Side-chain swaps in a minibinder against the nitrite reductase small subunit

The target was the small subunit of nitrite reductase (NAD(P)H).

Target sequence: MLEDVCSLEELAEGRPTVVKLKGREIAIIRWRDEVHAVRNICPHQTQSFSCANVRPNFTAGHVGGLAVDVADPVMVCPVHTWSFHLKTGRCTVDESLRIRRYETVVQDGRLLIDVSS

Starting minibinder: SRERVIKAFKEAKKLLEEAERRGIKFNEKKVRVFREIGKKLEKNELKEEEFEDVEQFLNEMINALRRKLQ

Predicted starting complex, target first:
Amino acid sequence: MLEDVCSLEELAEGRPTVVKLKGREIAIIRWRDEVHAVRNICPHQTQSFSCANVRPNFTAGHVGGLAVDVADPVMVCPVHTWSFHLKTGRCTVDESLRIRRYETVVQDGRLLIDVSS
Amino acid sequence: SRERVIKAFKEAKKLLEEAERRGIKFNEKKVRVFREIGKKLEKNELKEEEFEDVEQFLNEMINALRRKLQ
Repeated sequence: MLEDVCSLEELAEGRPTVVKLKGREIAIIRWRDEVHAVRNICPHQTQSFSCANVRPNFTAGHVGGLAVDVADPVMVCPVHTWSFHLKTGRCTVDESLRIRRYETVVQDGRLLIDVSS
Repeated sequence: SRERVIKAFKEAKKLLEEAERRGIKFNEKKVRVFREIGKKLEKNELKEEEFEDVEQFLNEMINALRRKLQ
């Protein structure tokens, strides 16, 4: 069920790479020591994530102050700027919206994706 | 750069003020983050490694406000 997709060297840090795998478009994001794979369609407007920005999530702390969380990357829809946690797929402003995530495995410098996950 | 962050902040502030004048609501969590960015800029406390990410957030806010003000 794991499908061999590409080498890790083909993935730019913090920028979506779109591939087609088993009839599905998948956006792949390399972020620090992680690789995330999501369905390449924004649930809000059916927009591709190919031009999406990826950045740390920003919050105003519960006691005030700016929190920038590099361990919580979000992907921002290029059309309406809604953002989605890459680790969970959930939208930051509307928890009823999710992007489909797929399991990833790195083996021998290759990225493998389980499209059935 | 710091200069681009300040420019983006001023533009976002202008657009947010215009939205308020028209009674157009904007995401409250993003407004709170925007105000904390402003406090850091005023105190010169924004770190150099934060400039690029902050600029991206501000540009996202600018784009979202412009769509609401169309």

All structures and changes in binding described here were predicted by computation, not observed in experiments.

The first step made the swap I37K in the binder's second helix, and the predicted effect was strongly negative. I37 had rested against the target's F58 and L66, whereas the lysine variant could not be placed reliably on the target. Burying a charge between two hydrophobic side chains was probably too costly. The starting sequence remained the working design.

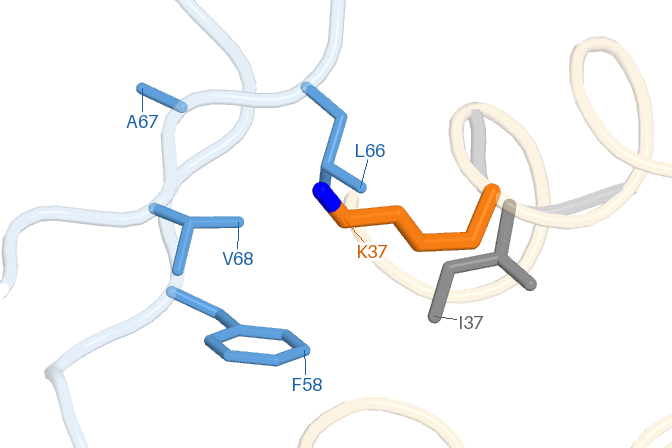
I37K laid onto the earlier pose, with the old side chain in gray, the new one in orange and target residues, including F58 and L66, in blue. Each close-up shows one of several predicted models, with close polar atoms joined by dashes; only those that persist from model to model count as bonds in the text.

E60K, in the third helix, was predicted to weaken binding greatly. The glutamate had formed a salt bridge with the target's R55 and lain against its V76 and T81. No dependable pose emerged with lysine, which would have set a positive charge beside the arginine and presumably turned attraction into repulsion.

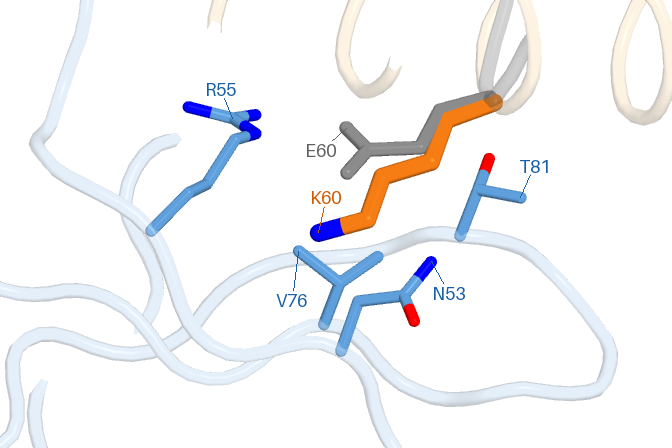
E60K laid onto the earlier pose, near target residues R55, V76 and T81.

The next step combined E36F in the second helix with A64V in the third, and computed binding fell sharply. E36 had touched the target's G65 and L66 and hydrogen-bonded to the G65 backbone, while A64 had sat against target T81. The variant's position was uncertain. Phenylalanine cannot make that bond and valine needs more room than alanine, but neither swap could be blamed alone.

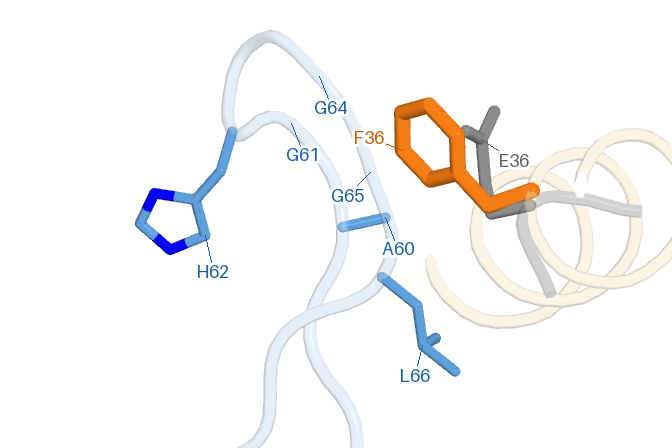
E36F with target residues A60, G64, G65 and L66.

With F57Q, in the third helix, the modelled interaction became much weaker. The binder's F57 had leaned on the target's F58, pairing two aromatic rings, and the glutamine variant had no convincing placement. A flexible polar amide was probably a poor substitute for the broad nonpolar face of the ring.

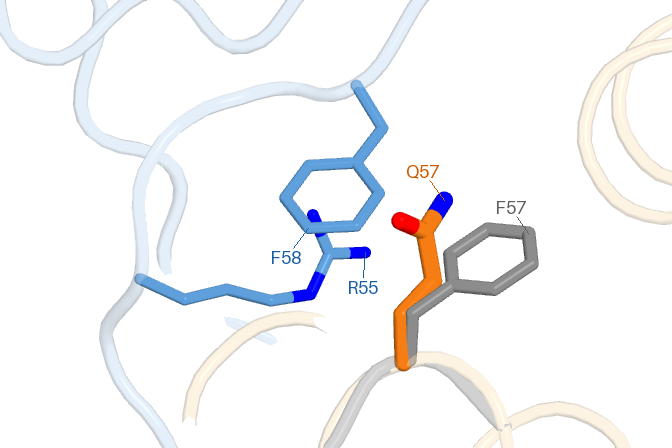
F57Q laid onto the earlier pose, beside target residues R55 and F58.

The third-helix swap E60D had a negative predicted effect. Aspartate retained the charge with which E60 had paired with target R55, yet the binder no longer settled into a clear pose. Since aspartate is shorter by one methylene group, reach appeared to matter as well as charge.

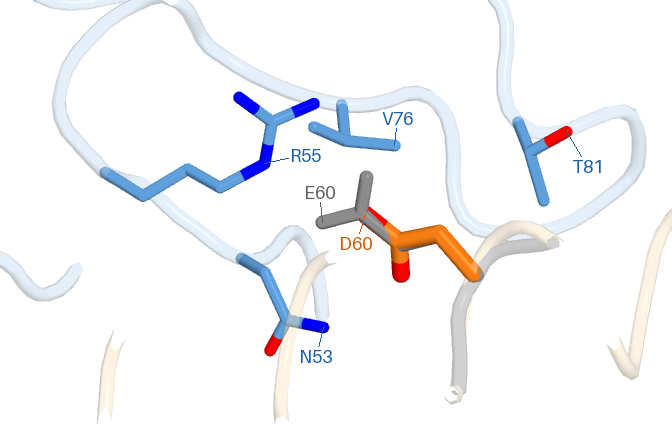
E60D laid onto the earlier pose, among target residues N53, R55, V76 and T81.

At the same position, E60S lowered computed binding. The bound arrangement was again uncertain, but a small, neutral serine could not have reproduced the salt bridge to target R55 and would probably have covered less of V76 and T81 there. Shortening the side chain or removing its charge cost less than reversing the charge had.

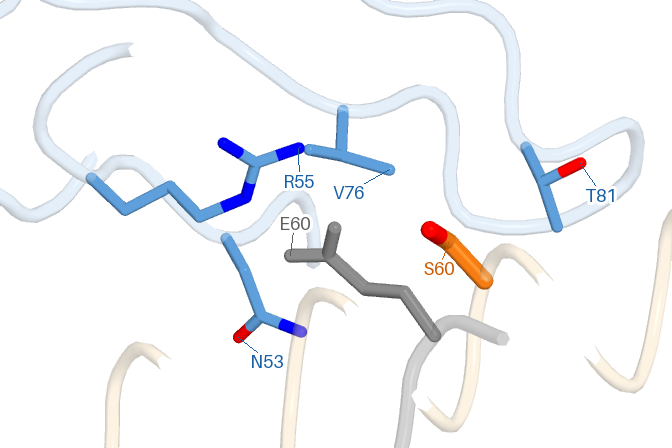
E60S with target residues N53, R55, V76 and T81.

E36W, in the second helix, was predicted to weaken binding severely. It removed the carboxylate that had accepted a hydrogen bond from the backbone of target G65, and no reliable complex was obtained. Made alone, this swap suggested that the target surface around G65 and L66 accommodated a bulky aromatic group poorly.

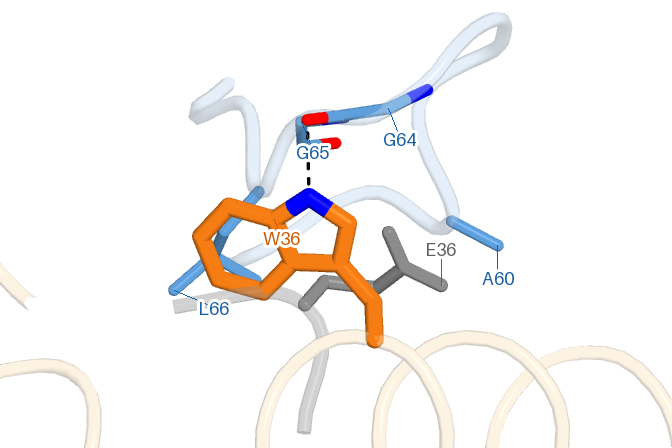
E36W beside target residues A60, G64, G65 and L66.

One turn earlier in that helix, V33W made the modelled interaction far weaker. The compact valine had fitted against the target's F58, T59 and A60. The tryptophan variant lacked a well-defined pose, perhaps because its large ring held the helix away from this strand.

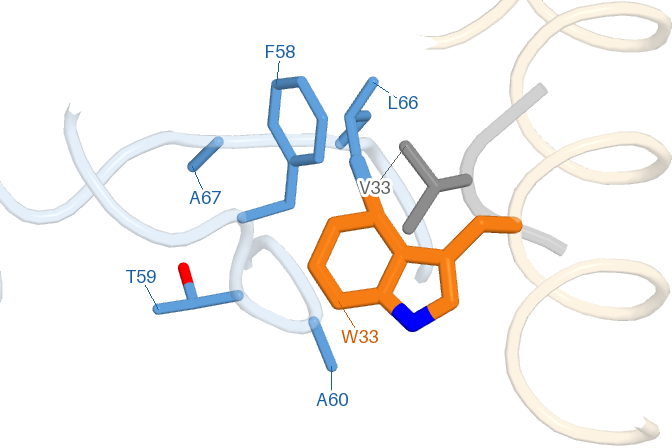
V33W with target residues F58, T59 and A60.

The following step introduced I37M in the second helix, and computed binding went up. Methionine touched the same target residues as isoleucine, F58 and L66, so the contacts alone did not explain the gain. Its unbranched, flexible chain may have fitted them more comfortably while remaining nonpolar, unlike lysine. This variant became the working design.

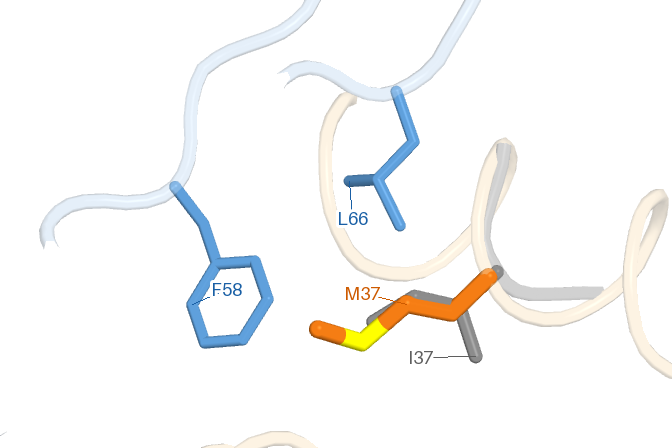
I37M with target residues F58 and L66.

M37L in the second helix and Q56F in the third together left predicted binding about the same. Leucine kept the contact with target L66 but lost that with F58. Where Q56 had only grazed the target's V54 and R55, phenylalanine lay against its N53 and R55, and binder E60 also reached N53. A loss and a gain may have cancelled, though the pair could not show this. Neither swap was kept.

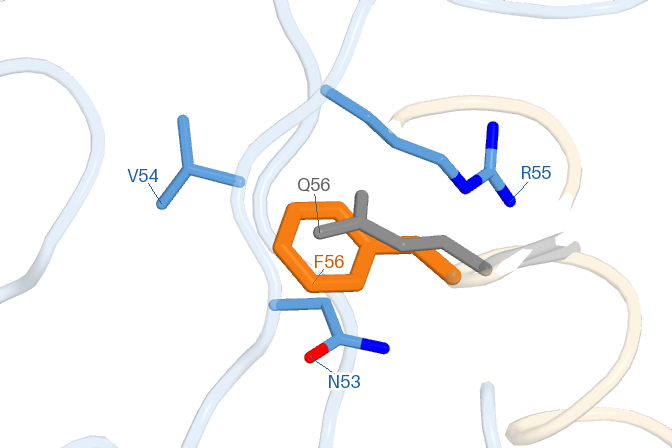
Q56F near target residues N53, V54 and R55.

For V33Q, in the second helix, the predicted effect was large and negative. In the working design, valine had contacted the target's F58 and T59; with glutamine, the binder could not be positioned with any certainty. Taken with V33W, this suggested that the site suited a small nonpolar side chain.

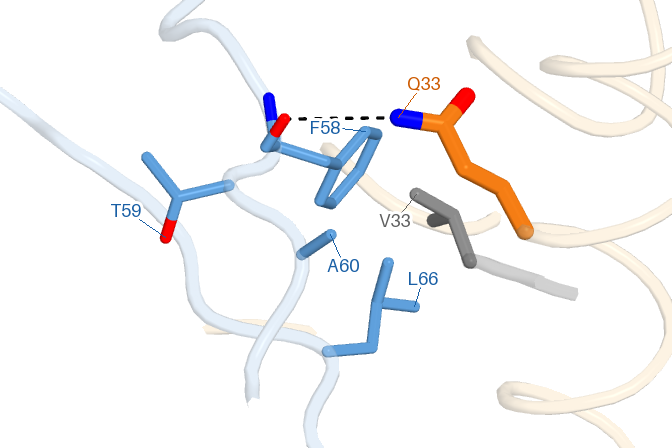
V33Q among target residues F58, T59, A60 and L66.

The neighbouring swap R32M made no appreciable difference to computed binding. Methionine settled against target A60, which arginine had scarcely reached, but binder E36 lost its contact with target G64 and its hydrogen bond to the G65 backbone. These changes may have offset each other, and the working design kept R32.

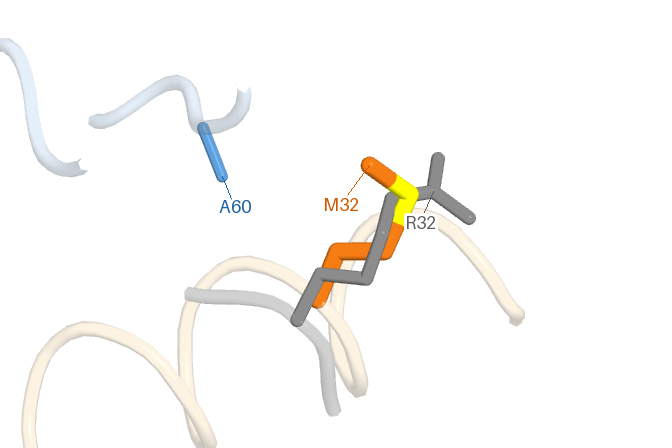
R32M beside target residue A60.

The next step paired E36V in the second helix with E52F in the third, and was predicted to strengthen binding. Valine stayed against the target's G64, G65 and L66 without the backbone hydrogen bond. F52 met target N53, whereas E52 had made no lasting contact. The pose also shifted: binder K30 left the backbone of target T81 to hydrogen-bond with T92 and lie against T92 and V93, while the binder's D53 and V54 lost touch with the target's P56 and F58, respectively. This step alone could not apportion the credit, and both swaps entered the working design.

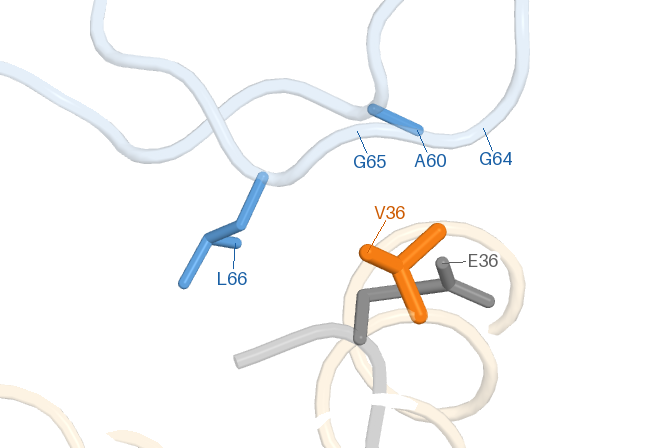
E36V with target residues A60, G64, G65 and L66.

When L46Y, in the loop between the second and third helices, was combined with E60K, computed binding dropped steeply. L46 had only brushed target L66. E60, by now, lay against the target's T81, W82, S83 and V93, hydrogen-bonding to T81 through its own backbone and to S83 and T92 through its side chain. The variant gave no trustworthy pose. Disruption of this network seemed the likelier cause, given the earlier result for E60K alone, although the tyrosine may have contributed.

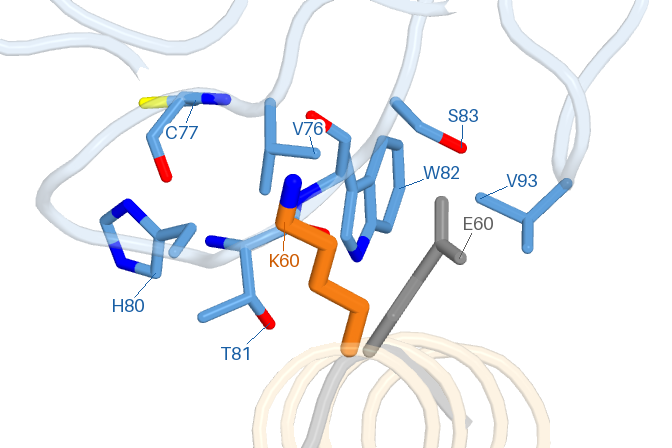
E60K laid onto the earlier pose, near target residues T81, W82, S83 and V93.

Q56E, in the third helix, had an essentially neutral predicted effect. Glutamate preserved the hydrogen bond to target N53 and the contact with V76, exchanged a contact with T81 for one with N53, and added a salt bridge to R55. Binder N63 also gained a hydrogen bond to target T81. The cost of stripping water from a new charge may have absorbed these gains, and Q56 was retained.

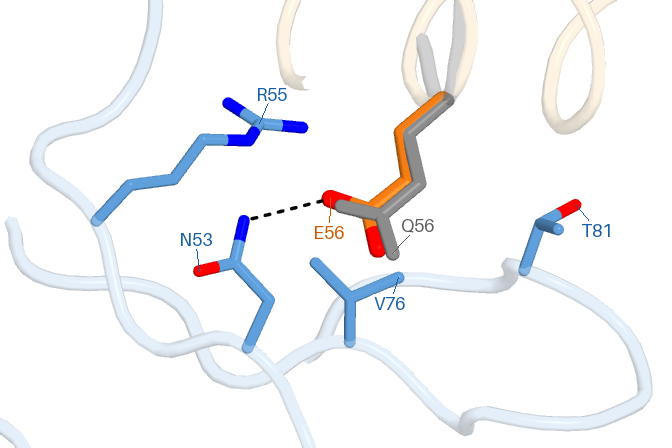
Q56E with target residues N53, R55, V76 and T81.

After D53S, also in the third helix, the modelled interaction was much weaker. The binder's aspartate had hydrogen-bonded to the target's N53 and touched its R55 and F58; serine kept only the F58 contact. The binder moved, its Q56 resting on target N53 and its K30 leaving T92 and V93 to bond with T81 again. The aspartate therefore seemed to help hold the newer pose.

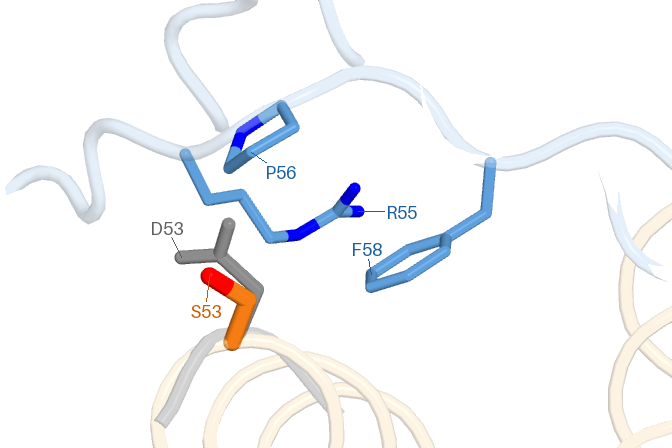
D53S with the old binder laid onto the new pose, near target residues R55, P56 and F58.

The adjacent swap F52L was predicted to weaken binding. Leucine did not maintain the contact that phenylalanine had made with target N53, and binder Q56 gained contact with that residue while losing target T81. Hydrophobicity alone appeared insufficient here; the flat ring probably offered the asparagine a surface that neither leucine nor the original glutamate could provide.

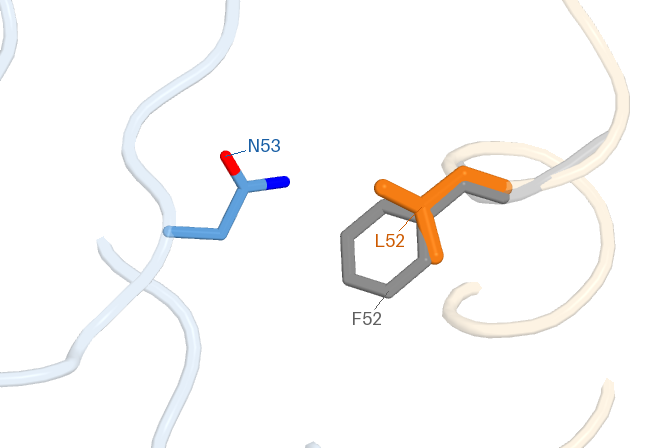
F52L beside target residue N53.

V36E restored the original residue in the second helix, and the predicted effect was positive. Glutamate kept valine's contacts with the target's G64, G65 and L66, added A60 and recovered the hydrogen bond to the G65 backbone. Binder V54 regained target F58, while binder A64 lost target W82. The hydrogen bond plausibly explained the preference, since valine, phenylalanine and tryptophan side chains cannot accept it. The swap was carried forward, and it pointed to E52F as the source of the earlier paired gain.

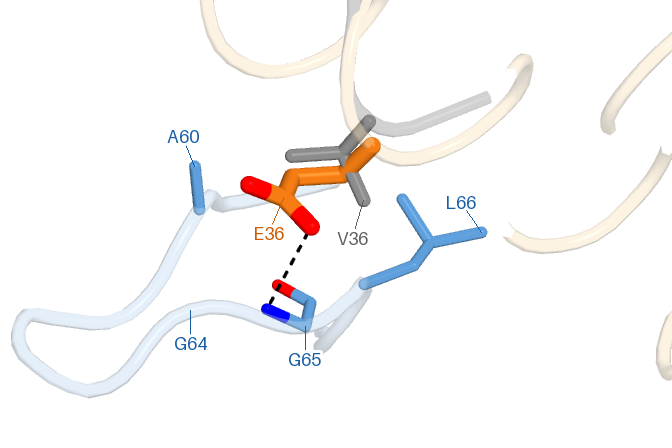
V36E with target residues A60, G64, G65 and L66.

With K10R in the first helix and E50Y in the third, computed binding went down. Neither residue at position 10 engaged the target consistently, while tyrosine, unlike E50, reached target V68. The pose shifted, and the binder's N27 and K30 lost their hydrogen bonds to target T92. Instead K30 bonded to the backbone of target T81, D53 touched target P56 and E60 bonded to target N53. Leaving T92 may have outweighed the new contacts, but the swaps were not tested separately, and neither was kept.

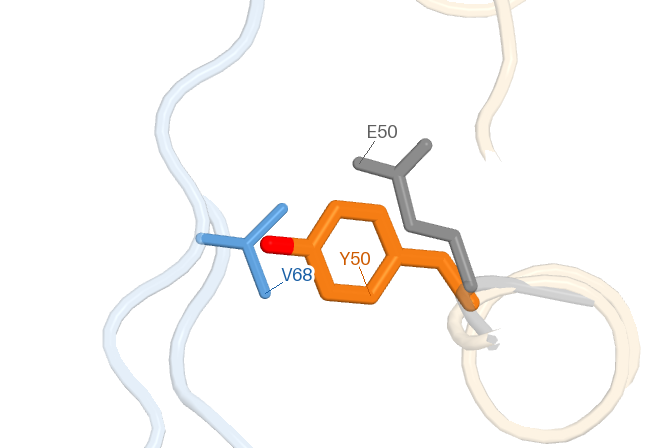
E50Y with the old binder laid onto the new pose, beside target residue V68.

The best design overall was the working design left by V36E, which differed from the start only by I37M and E52F. It was predicted to bind far more strongly than the starting minibinder, and its interface was modelled with confidence.

Final minibinder: SRERVIKAFKEAKKLLEEAERRGIKFNEKKVRVFREMGKKLEKNELKEEEFFDVEQFLNEMINALRRKLQ

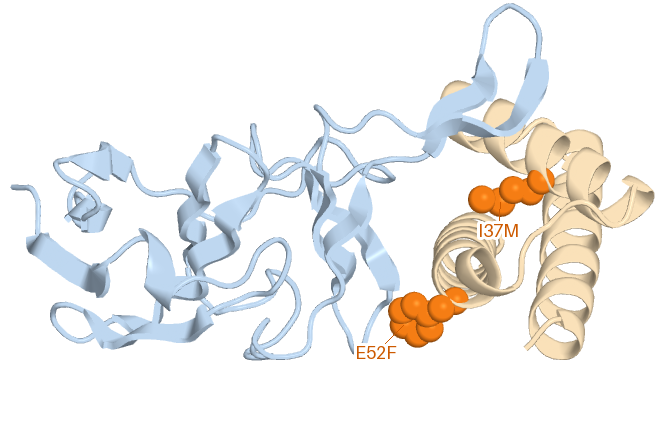
The whole final complex, with the target in pale blue, the binder in pale orange and the side chains that differ from the start as orange spheres.

Taken together, the predictions favoured a binder whose second and third helices covered the target's F58 and L66 with well-fitted nonpolar groups: a compact valine at position 33, a flexible methionine at 37 and an aromatic ring at 57. Around this centre they favoured glutamate at binder position 36 for the backbone of target G65, phenylalanine at 52 and aspartate at 53 for target N53, and the full length of glutamate at 60 for target S83 and T92. The best-ranked designs also placed binder K30 against target T92, although K30 itself was never varied. Binder positions 32 and 56 tolerated the swaps tried, but new contacts there brought no net predicted gain. The changes to avoid were a larger residue at 33, a bulky aromatic at 36, lysine at 37, a polar side chain at 57, loss of the ring at 52 or the carboxylate at 53, and any shortening or charge reversal at 60.